A tyrosine sits midway along one helix of the binding site, with alanine, valine and leucine on the neighboring turns. It belongs to the target, an MftR C-terminal domain-containing protein from Mycolicibacterium. The structures and binding effects described here were all inferred by computation, not observed.

Target: MEPVLALSVQRFLKLASEWPAELSLAEHMAVYTAAHPLTDQELADEISALRIATLSVSEPALRTAYLMVHDEMERGFIPVLAARLRLPEDDLTVRLSAAAVTAAFRVVDEDVGRRAILEKEKVTQQEALALVDRAIRDATNGRLGGPVPS

Starting binder, a 71-residue minibinder: SFFWEILFGLFERFGEPMVDLLRSKIEEKKRRIEELKRTSGGSPEGRKEIRYLEESIEDFKEVLEVAKRYA

Backbone model:
């Protein structure tokens, strides 16, 4: 029986639980990445994740699974954001923030995937993080931390 | 890194059925390429479609390898 917590989801939620109040999520991820350089396999895995996002646009069974993982991640974000915002987990603001963060990552991943995988465009990690940061700030009215310096 | 690693949870949750689906899609595209080679392989339009399918197969193969690791 597969556990409720997939290992990769657990790792991301742990990263999110360590997110300092003064940073945006994108800034936190940038700091984390600088401190933990990617192995060759991890870099290949990032490219594969973009392929998954890109293929999910047009493959129904893959789309279903892809969206279910995002729903699981969204639910996992709830305790993290509740703690950060000092609000109950059932608070509407917490639930809206979890949805916004999750949607921002998904939509940016799909856009980056189309550009990098289908159109063969160079998209840097810095550009992708900036897109996520802007989306989260717009959707949450800045509640989730400070801006990423340009 | 982004939350790309989280998407691999997709395959931890859905395992062998997802591997089977990806294999099936790869085989479907291979069959379509062979059909195109027989019917349209000499035309620019046919060759462009074949190249598109070949690139798609490579994308699916890379995703399949990820799925096999997490199945």
């Amino acid at each position: 029986m597969e556990p409720v917590l997939a290992l990769s989801v657990q790792r991301f939620l742990k990263l999110a639980s360590e997110w300092p109040a003064e940073l945006s999520l994108a800034e936190h991820m940038a700091v984390y990445t600088a401190a933990h350089p990617l192995t060759d396999q991890e870099l290949a895995d990032e490219i594969s994740a973009l392929r998954i996002a890109t293929l999910s646009v047009s493959e129904p069974a893959l789309r279903t699974a892809y969206l279910m993982v995002h729903d699981e991640m969204e639910r996992g974000f709830i305790p993290v954001l509740a703690a950060r915002l000092r609000l109950p987990e059932d608070d509407l603001t917490v639930r809206l923030s979890a949805a916004a963060v999750t949607a921002a990552f998904r939509v940016v991943d799909e856009d980056v995937g189309r550009r990098a995988i289908l159109e063969k465009e160079k998209v840097t990690q810095q550009e992708a993080l900036a897109l996520v940061d802007r989306a989260i700030r717009d959707a949450t009215n800045g509640r989730l931390g400070g801006p990423v310096p340009s | 890194s982004f939350f790309w690693e989280i998407l691999f949870g997709l395959f931890e949750r859905f395992g062998e059925p997802m591997v089977d689906l990806l294999r099936s899609k790869i085989e479907e595209k291979k069959r379509r390429i062979e059909e195109l080679k027989r019917t349209s392989g000499g035309s620019p339009e046919g060759r462009k479609e074949i190249r598109y399918l070949e690139e798609s197969i490579e994308d699916f193969k890379e995703v399949l390898e990820v799925a096999k690791r997490y199945a």

Each mutant was compared with the parent sequence, the best design up to that point. Replacements are always in the binder, and the partners they contact are in the target.

## Mutant 1

F8L+D59N changed one residue in each binder helix. The starting design had no reliable pose, so their original contacts were unknown. The mutant outperformed it in silico and became the parent sequence. L8 lay against target D45 and N59 against L55, though neither replacement could be credited alone.

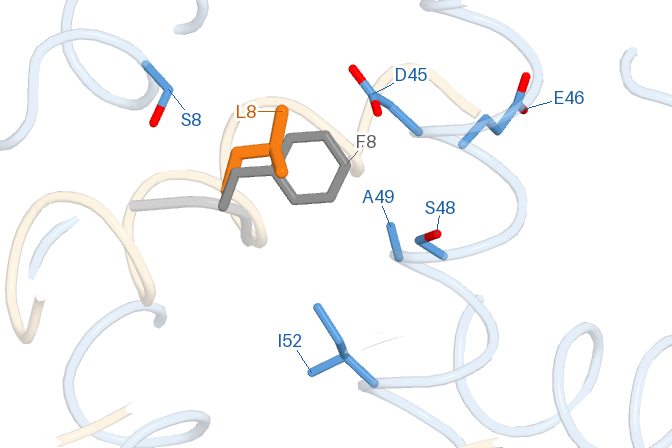
F8L near target D45, S48 and A49, with the old side chain gray, the new one orange and target residues blue. Throughout, dashed lines are the polar contacts of just the one model drawn; the discussion ignores those that don't recur across predictions.

## Mutant 2

In F3A+V63L, the first-helix phenylalanine had touched target F105 and D109, and the second-helix valine R51, I52 and L55. This pair outperformed the parent sequence by a wide margin in silico and was kept. A3 met A49, while L63 retained the valine's partners. Binder F2 gained target H70 and M73, and binder S1 hydrogen-bonded to E46, suggesting that the N-terminus had settled more snugly.

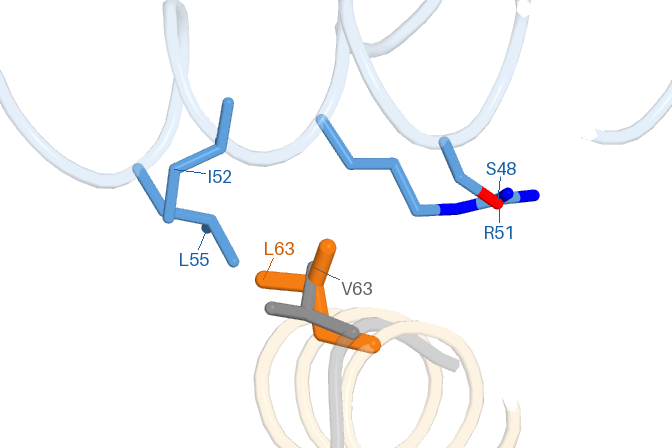
V63L with target S48, R51, I52 and L55.

## Mutant 3

W4R replaced a tryptophan resting on target D45 and A49. It outperformed the parent sequence in silico and was carried forward. R4 lay along E42, D45 and E46, forming a salt bridge with E46. A positive charge probably suited this acidic patch better than an aromatic ring.

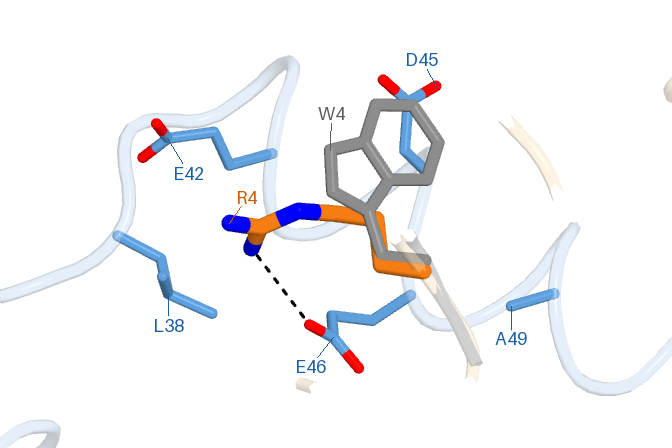
W4R with target E42, D45, E46 and A49.

## Mutant 4

E55D shortened a second-helix glutamate that grazed target K120. In silico it drew level with the parent sequence, which stayed. D55 made no lasting contact, so there had apparently been little to lose.

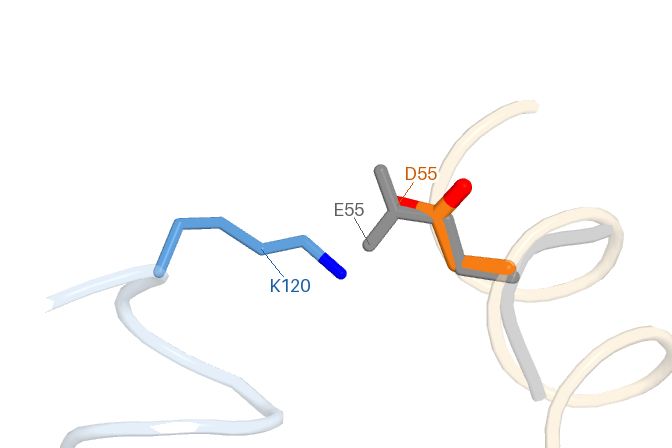
E55D with target K120.

## Mutant 5

G9A+E55D paired that replacement with one at a first-helix glycine, whose backbone hydrogen-bonded to target S8. Again the computed result was a tie, and the parent sequence stood. A9 reached V69 and D55 remained unengaged. The added methyl group seemed merely tolerated.

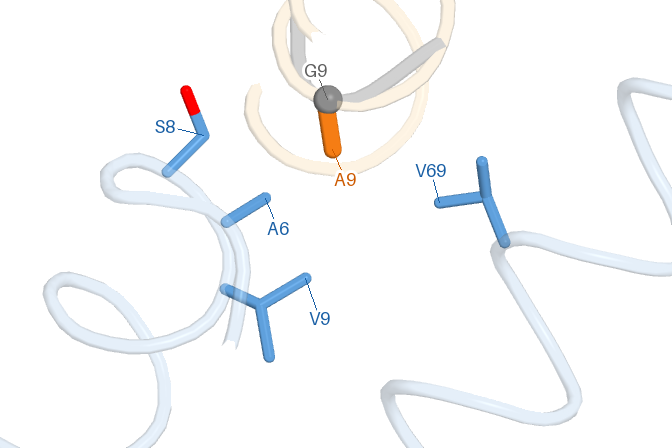
G9A with target S8, V9 and V69.

## Mutant 6

L10F+E12Y put two rings into the first helix. The leucine had touched target I52, A65 and Y66, and the glutamate had hydrogen-bonded to the backbone of target L7 and S8. The mutant severely underperformed in silico. F10 added L62, but Y12 only leaned on V4, and binder R13 lost its hydrogen bond to V4. Lost polar anchoring may have outweighed the added packing.

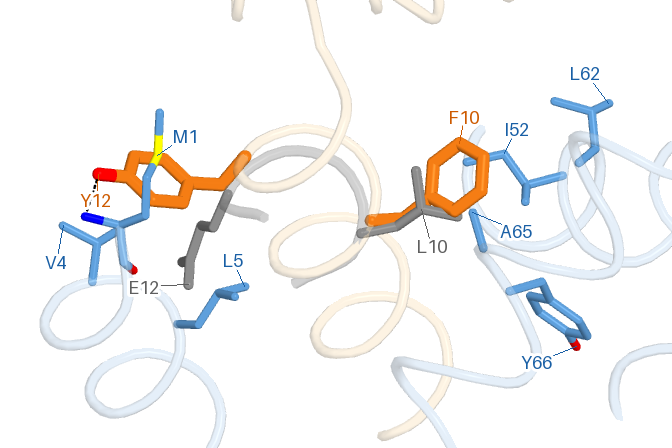
L10F+E12Y with target V4, I52, L62, A65 and Y66.

## Mutant 7

E12I alone replaced the glutamate bonded to the backbone of target L7 and S8. It heavily underperformed the parent sequence in silico, and I12 found no stable partner. A carboxylate can accept hydrogen bonds from exposed amides at the start of a helix, which probably explains why a hydrocarbon could not stand in.

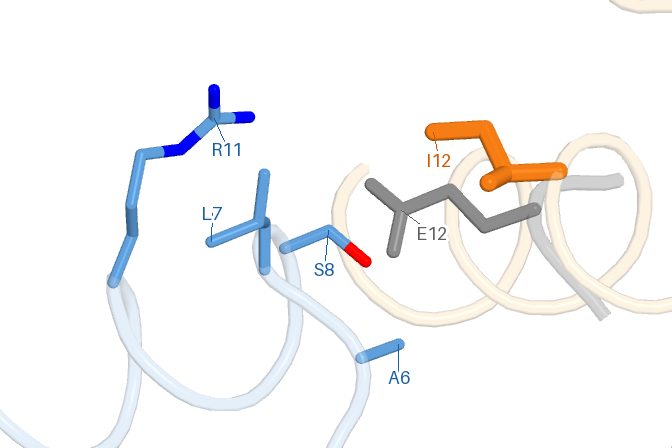
E12I with target A6, L7, S8 and R11.

## Mutant 8

R4N+L10R+V66L altered the arginine bridged to target E46, the leucine on I52, A65 and Y66, and a second-helix valine skimming D45 and S48. In silico the mutant underperformed badly, with no dependable pose. Removing a salt bridge and pushing a charge into a nonpolar patch were both plausible causes.

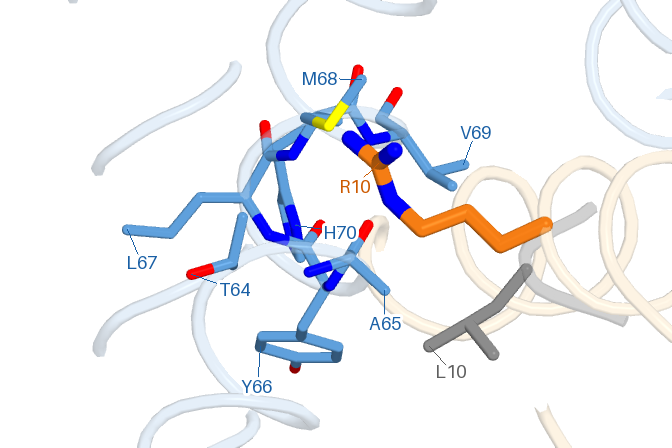
L10R laid onto the parent sequence's pose, with target A65, Y66 and V69.

## Mutant 9

L7A trimmed a first-helix leucine spanning target D45, S48, A49 and I52. The mutant underperformed in silico. A7 reached only A49, and binder L10 lost I52, so the leucine's bulk probably filled space between the helices.

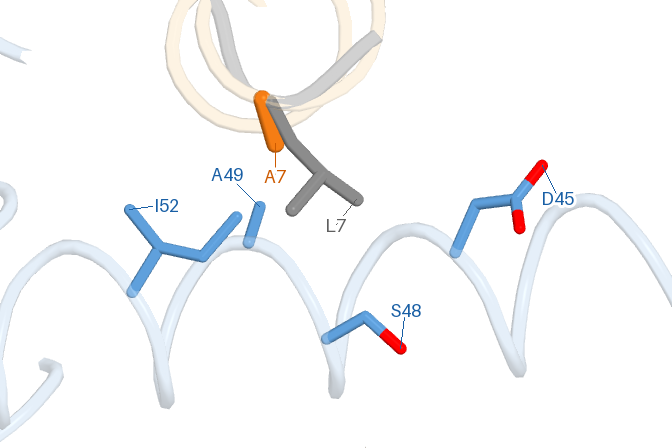
L7A with target D45, S48, A49 and I52.

## Mutant 10

R13K+L63M+R69K made three conservative replacements. Binder R13 had bonded to the target V4 backbone and E72, L63 had touched S48, R51 and I52, and R69 had paired with D45. Together they underperformed in silico. M63 kept its partners, but K13 lost the V4 hydrogen bond while retaining E72, and K69 lost the D45 bridge. Lysine may have been unable to match arginine's broader bonding group.

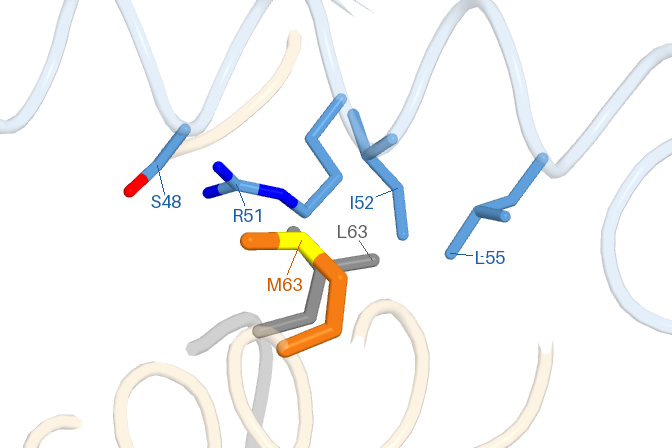
L63M with target S48, R51, I52 and L55.

## Mutant 11

F2E+I6L changed a phenylalanine nestled among target F12, H70, M73, F77 and F105, and an isoleucine on Y66, V69, H70 and M73. The pair greatly underperformed in silico and gave no trustworthy pose. A carboxylate in that largely aromatic pocket was the likelier culprit, although I6L was never tested alone.

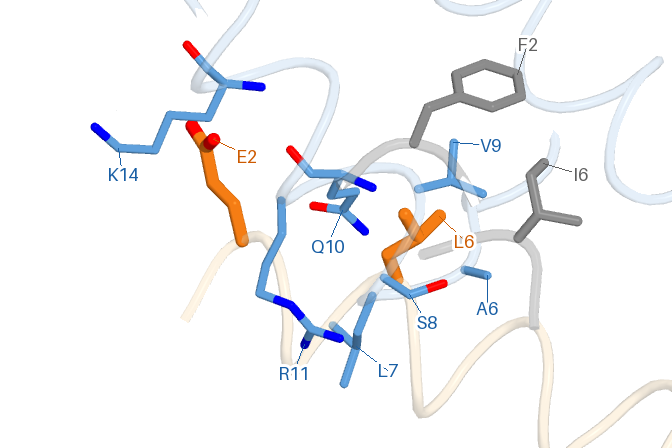
F2E+I6L laid onto the parent sequence's pose, with target S8, V9 and R11.

## Mutant 12

G9L+L63F enlarged the glycine bonded to target S8 and the leucine on S48, R51 and I52. The mutant underperformed sharply in silico. L9 added V9, V69 and E72, but F63 held only I52, and binder R4 lost its bridge to E46. Either larger side chain could have disturbed the fit.

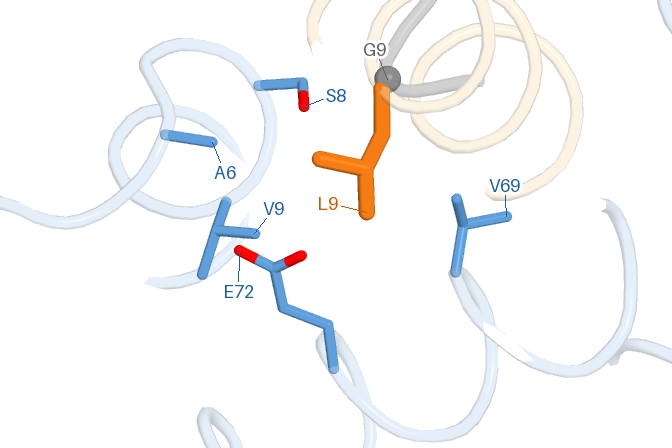
G9L with target S8, V9, V69 and E72.

## Mutant 13

R4F+E12F replaced the arginine paired with target E46 and the glutamate bonded to target L7 and S8. In silico this underperformed the parent sequence by a long way. F4 touched only D45, and F12 just brushed V4. Neither ring could supply the lost polar bonds, consistent with earlier results at both positions.

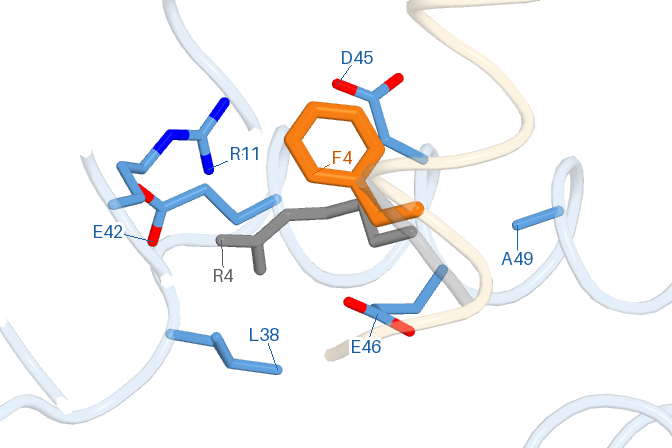
R4F with target E42, D45 and E46.

## Mutant 14

F2K+K25V+N59M changed the phenylalanine in the aromatic pocket, a first-helix lysine bridged to target E59, and the asparagine hydrogen-bonded to R51. The mutant strongly underperformed in silico. The pose shifted, with K2 now meeting Y32 and E42, while V25 and M59 lacked their predecessors' polar bonds. Vacating the pocket may have let the binder slide.

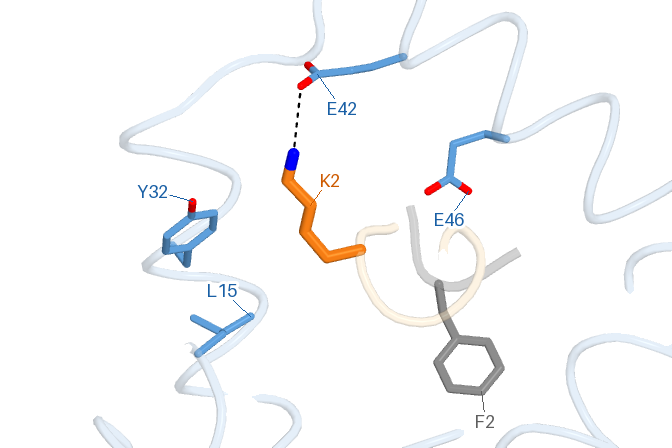
F2K with target Y32, E42 and E46, the old binder laid onto the new pose.

## Mutant 15

F2K+L10F combined replacements at the pocket phenylalanine and the leucine on target I52, A65 and Y66. It also underperformed drastically in silico, and no pose could be trusted. The pocket probably disfavored either charge, though position 2 was never changed alone.

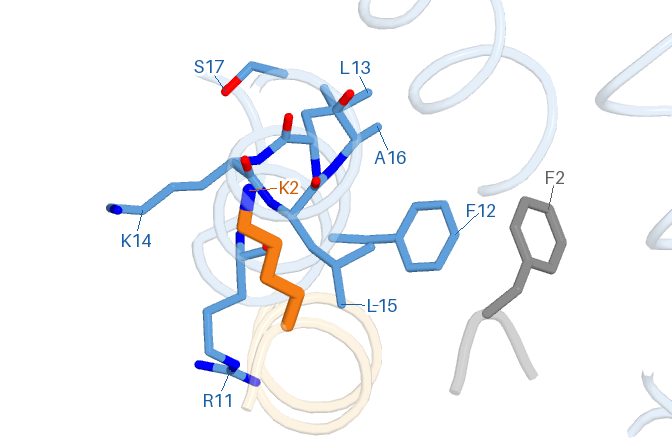
F2K laid onto the parent sequence's pose, with target R11, F12 and L15.

## Mutant 16

G9A+E55D+S56M revisited the glycine by target S8 and the glutamate near K120, and also replaced a second-helix serine that grazed L55. The mutant outperformed the parent sequence in silico and took its place. A9 touched V69, D55 bridged to K120, and M56 reached L118. Since G9A+E55D had been neutral, S56M made the difference in this background, perhaps by providing a nonpolar foothold that steadied the neighboring salt bridge.

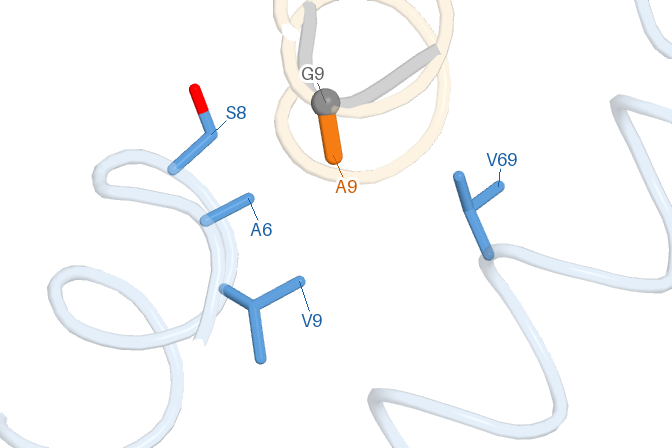
G9A with target A6, S8, V9 and V69.

## Mutant 17

E5K+D55E reversed the charge of a first-helix glutamate paired with target R11 and lengthened the aspartate paired with K120. It underperformed the new parent sequence in silico. E55 kept its bridge, whereas K5 stayed on S8 and F12 but lost R11. That pointed to the charge reversal, without isolating it.

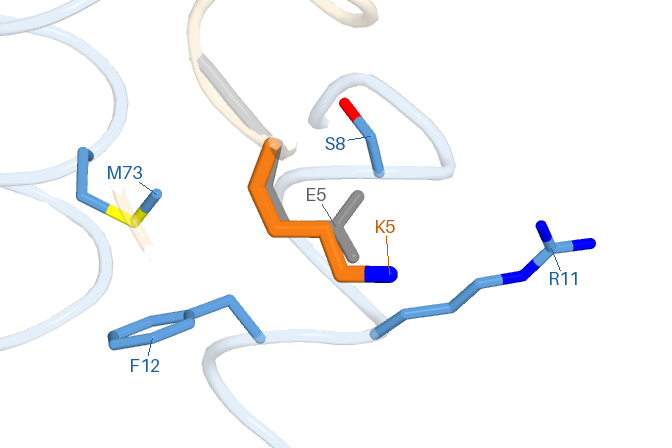
E5K with target S8, R11 and F12.

## Mutant 18

R13D replaced the first-helix arginine that bonded to the target V4 backbone, touched A6 and paired with E72. In silico it underperformed steeply, leaving no credible pose. A short acid probably could not make those bonds and would be repelled by E72.

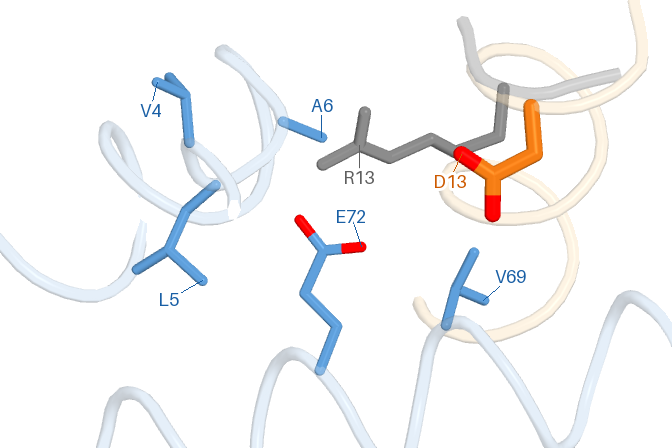
R13D laid onto the parent sequence's pose, with target V4, A6 and E72.

## Mutant 19

E62D shortened a second-helix glutamate lying against target R51. The mutant underperformed in silico. D62 actually gained a salt bridge with R51, while binder E5 lost its packing on R11, so the contacts offered no clear explanation.

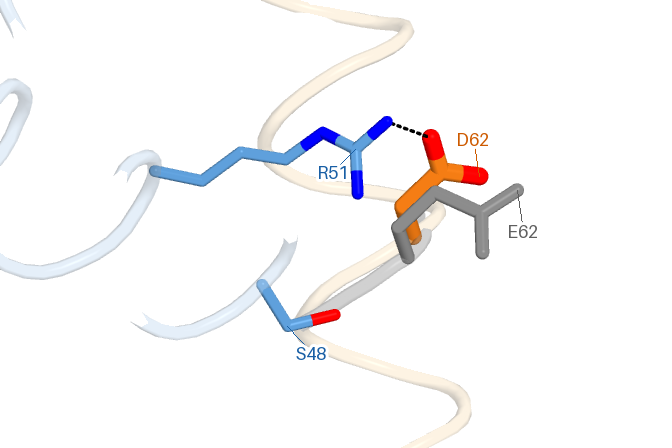
E62D with target S48 and R51.

## The overall best

Mutant 16 was the best design, carrying F3A+W4R+F8L+G9A+E55D+S56M+D59N+V63L. It far outperformed the start in silico, with a confidently predicted interface.

Final binder: SFAREILLALFERFGEPMVDLLRSKIEEKKRRIEELKRTSGGSPEGRKEIRYLEDMIENFKELLEVAKRYA

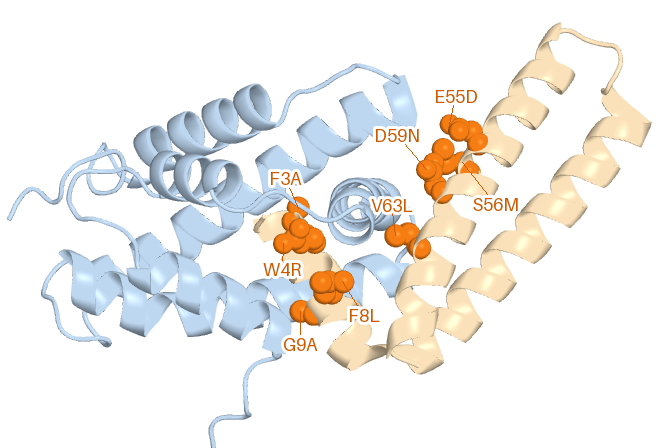
The final complex, with the target pale blue, the binder pale orange and side chains differing from the start as orange spheres.

## What the target wanted

The predictions favored a nonpolar stripe along the binder's first helix: F2 in the pocket around target M73 and F105, I6 and L10 beside target Y66, and L7 against target A49 and I52. On the second helix, they favored L63 on target I52 and M56 on target L118.

Around that core, they favored matched polar partners: binder R4 for the acidic patch at E46, E5 for R11, E12 for the backbone of L7 and S8, and R13 for V4 and E72.

Single replacements argued against shrinking binder L7 or E62, making position 12 nonpolar, or making position 13 acidic. Combined replacements argued, less directly, against charge at positions 2 and 10 and extra bulk at 9, 10 and 63. An added contact or salt bridge did not by itself ensure better predicted binding.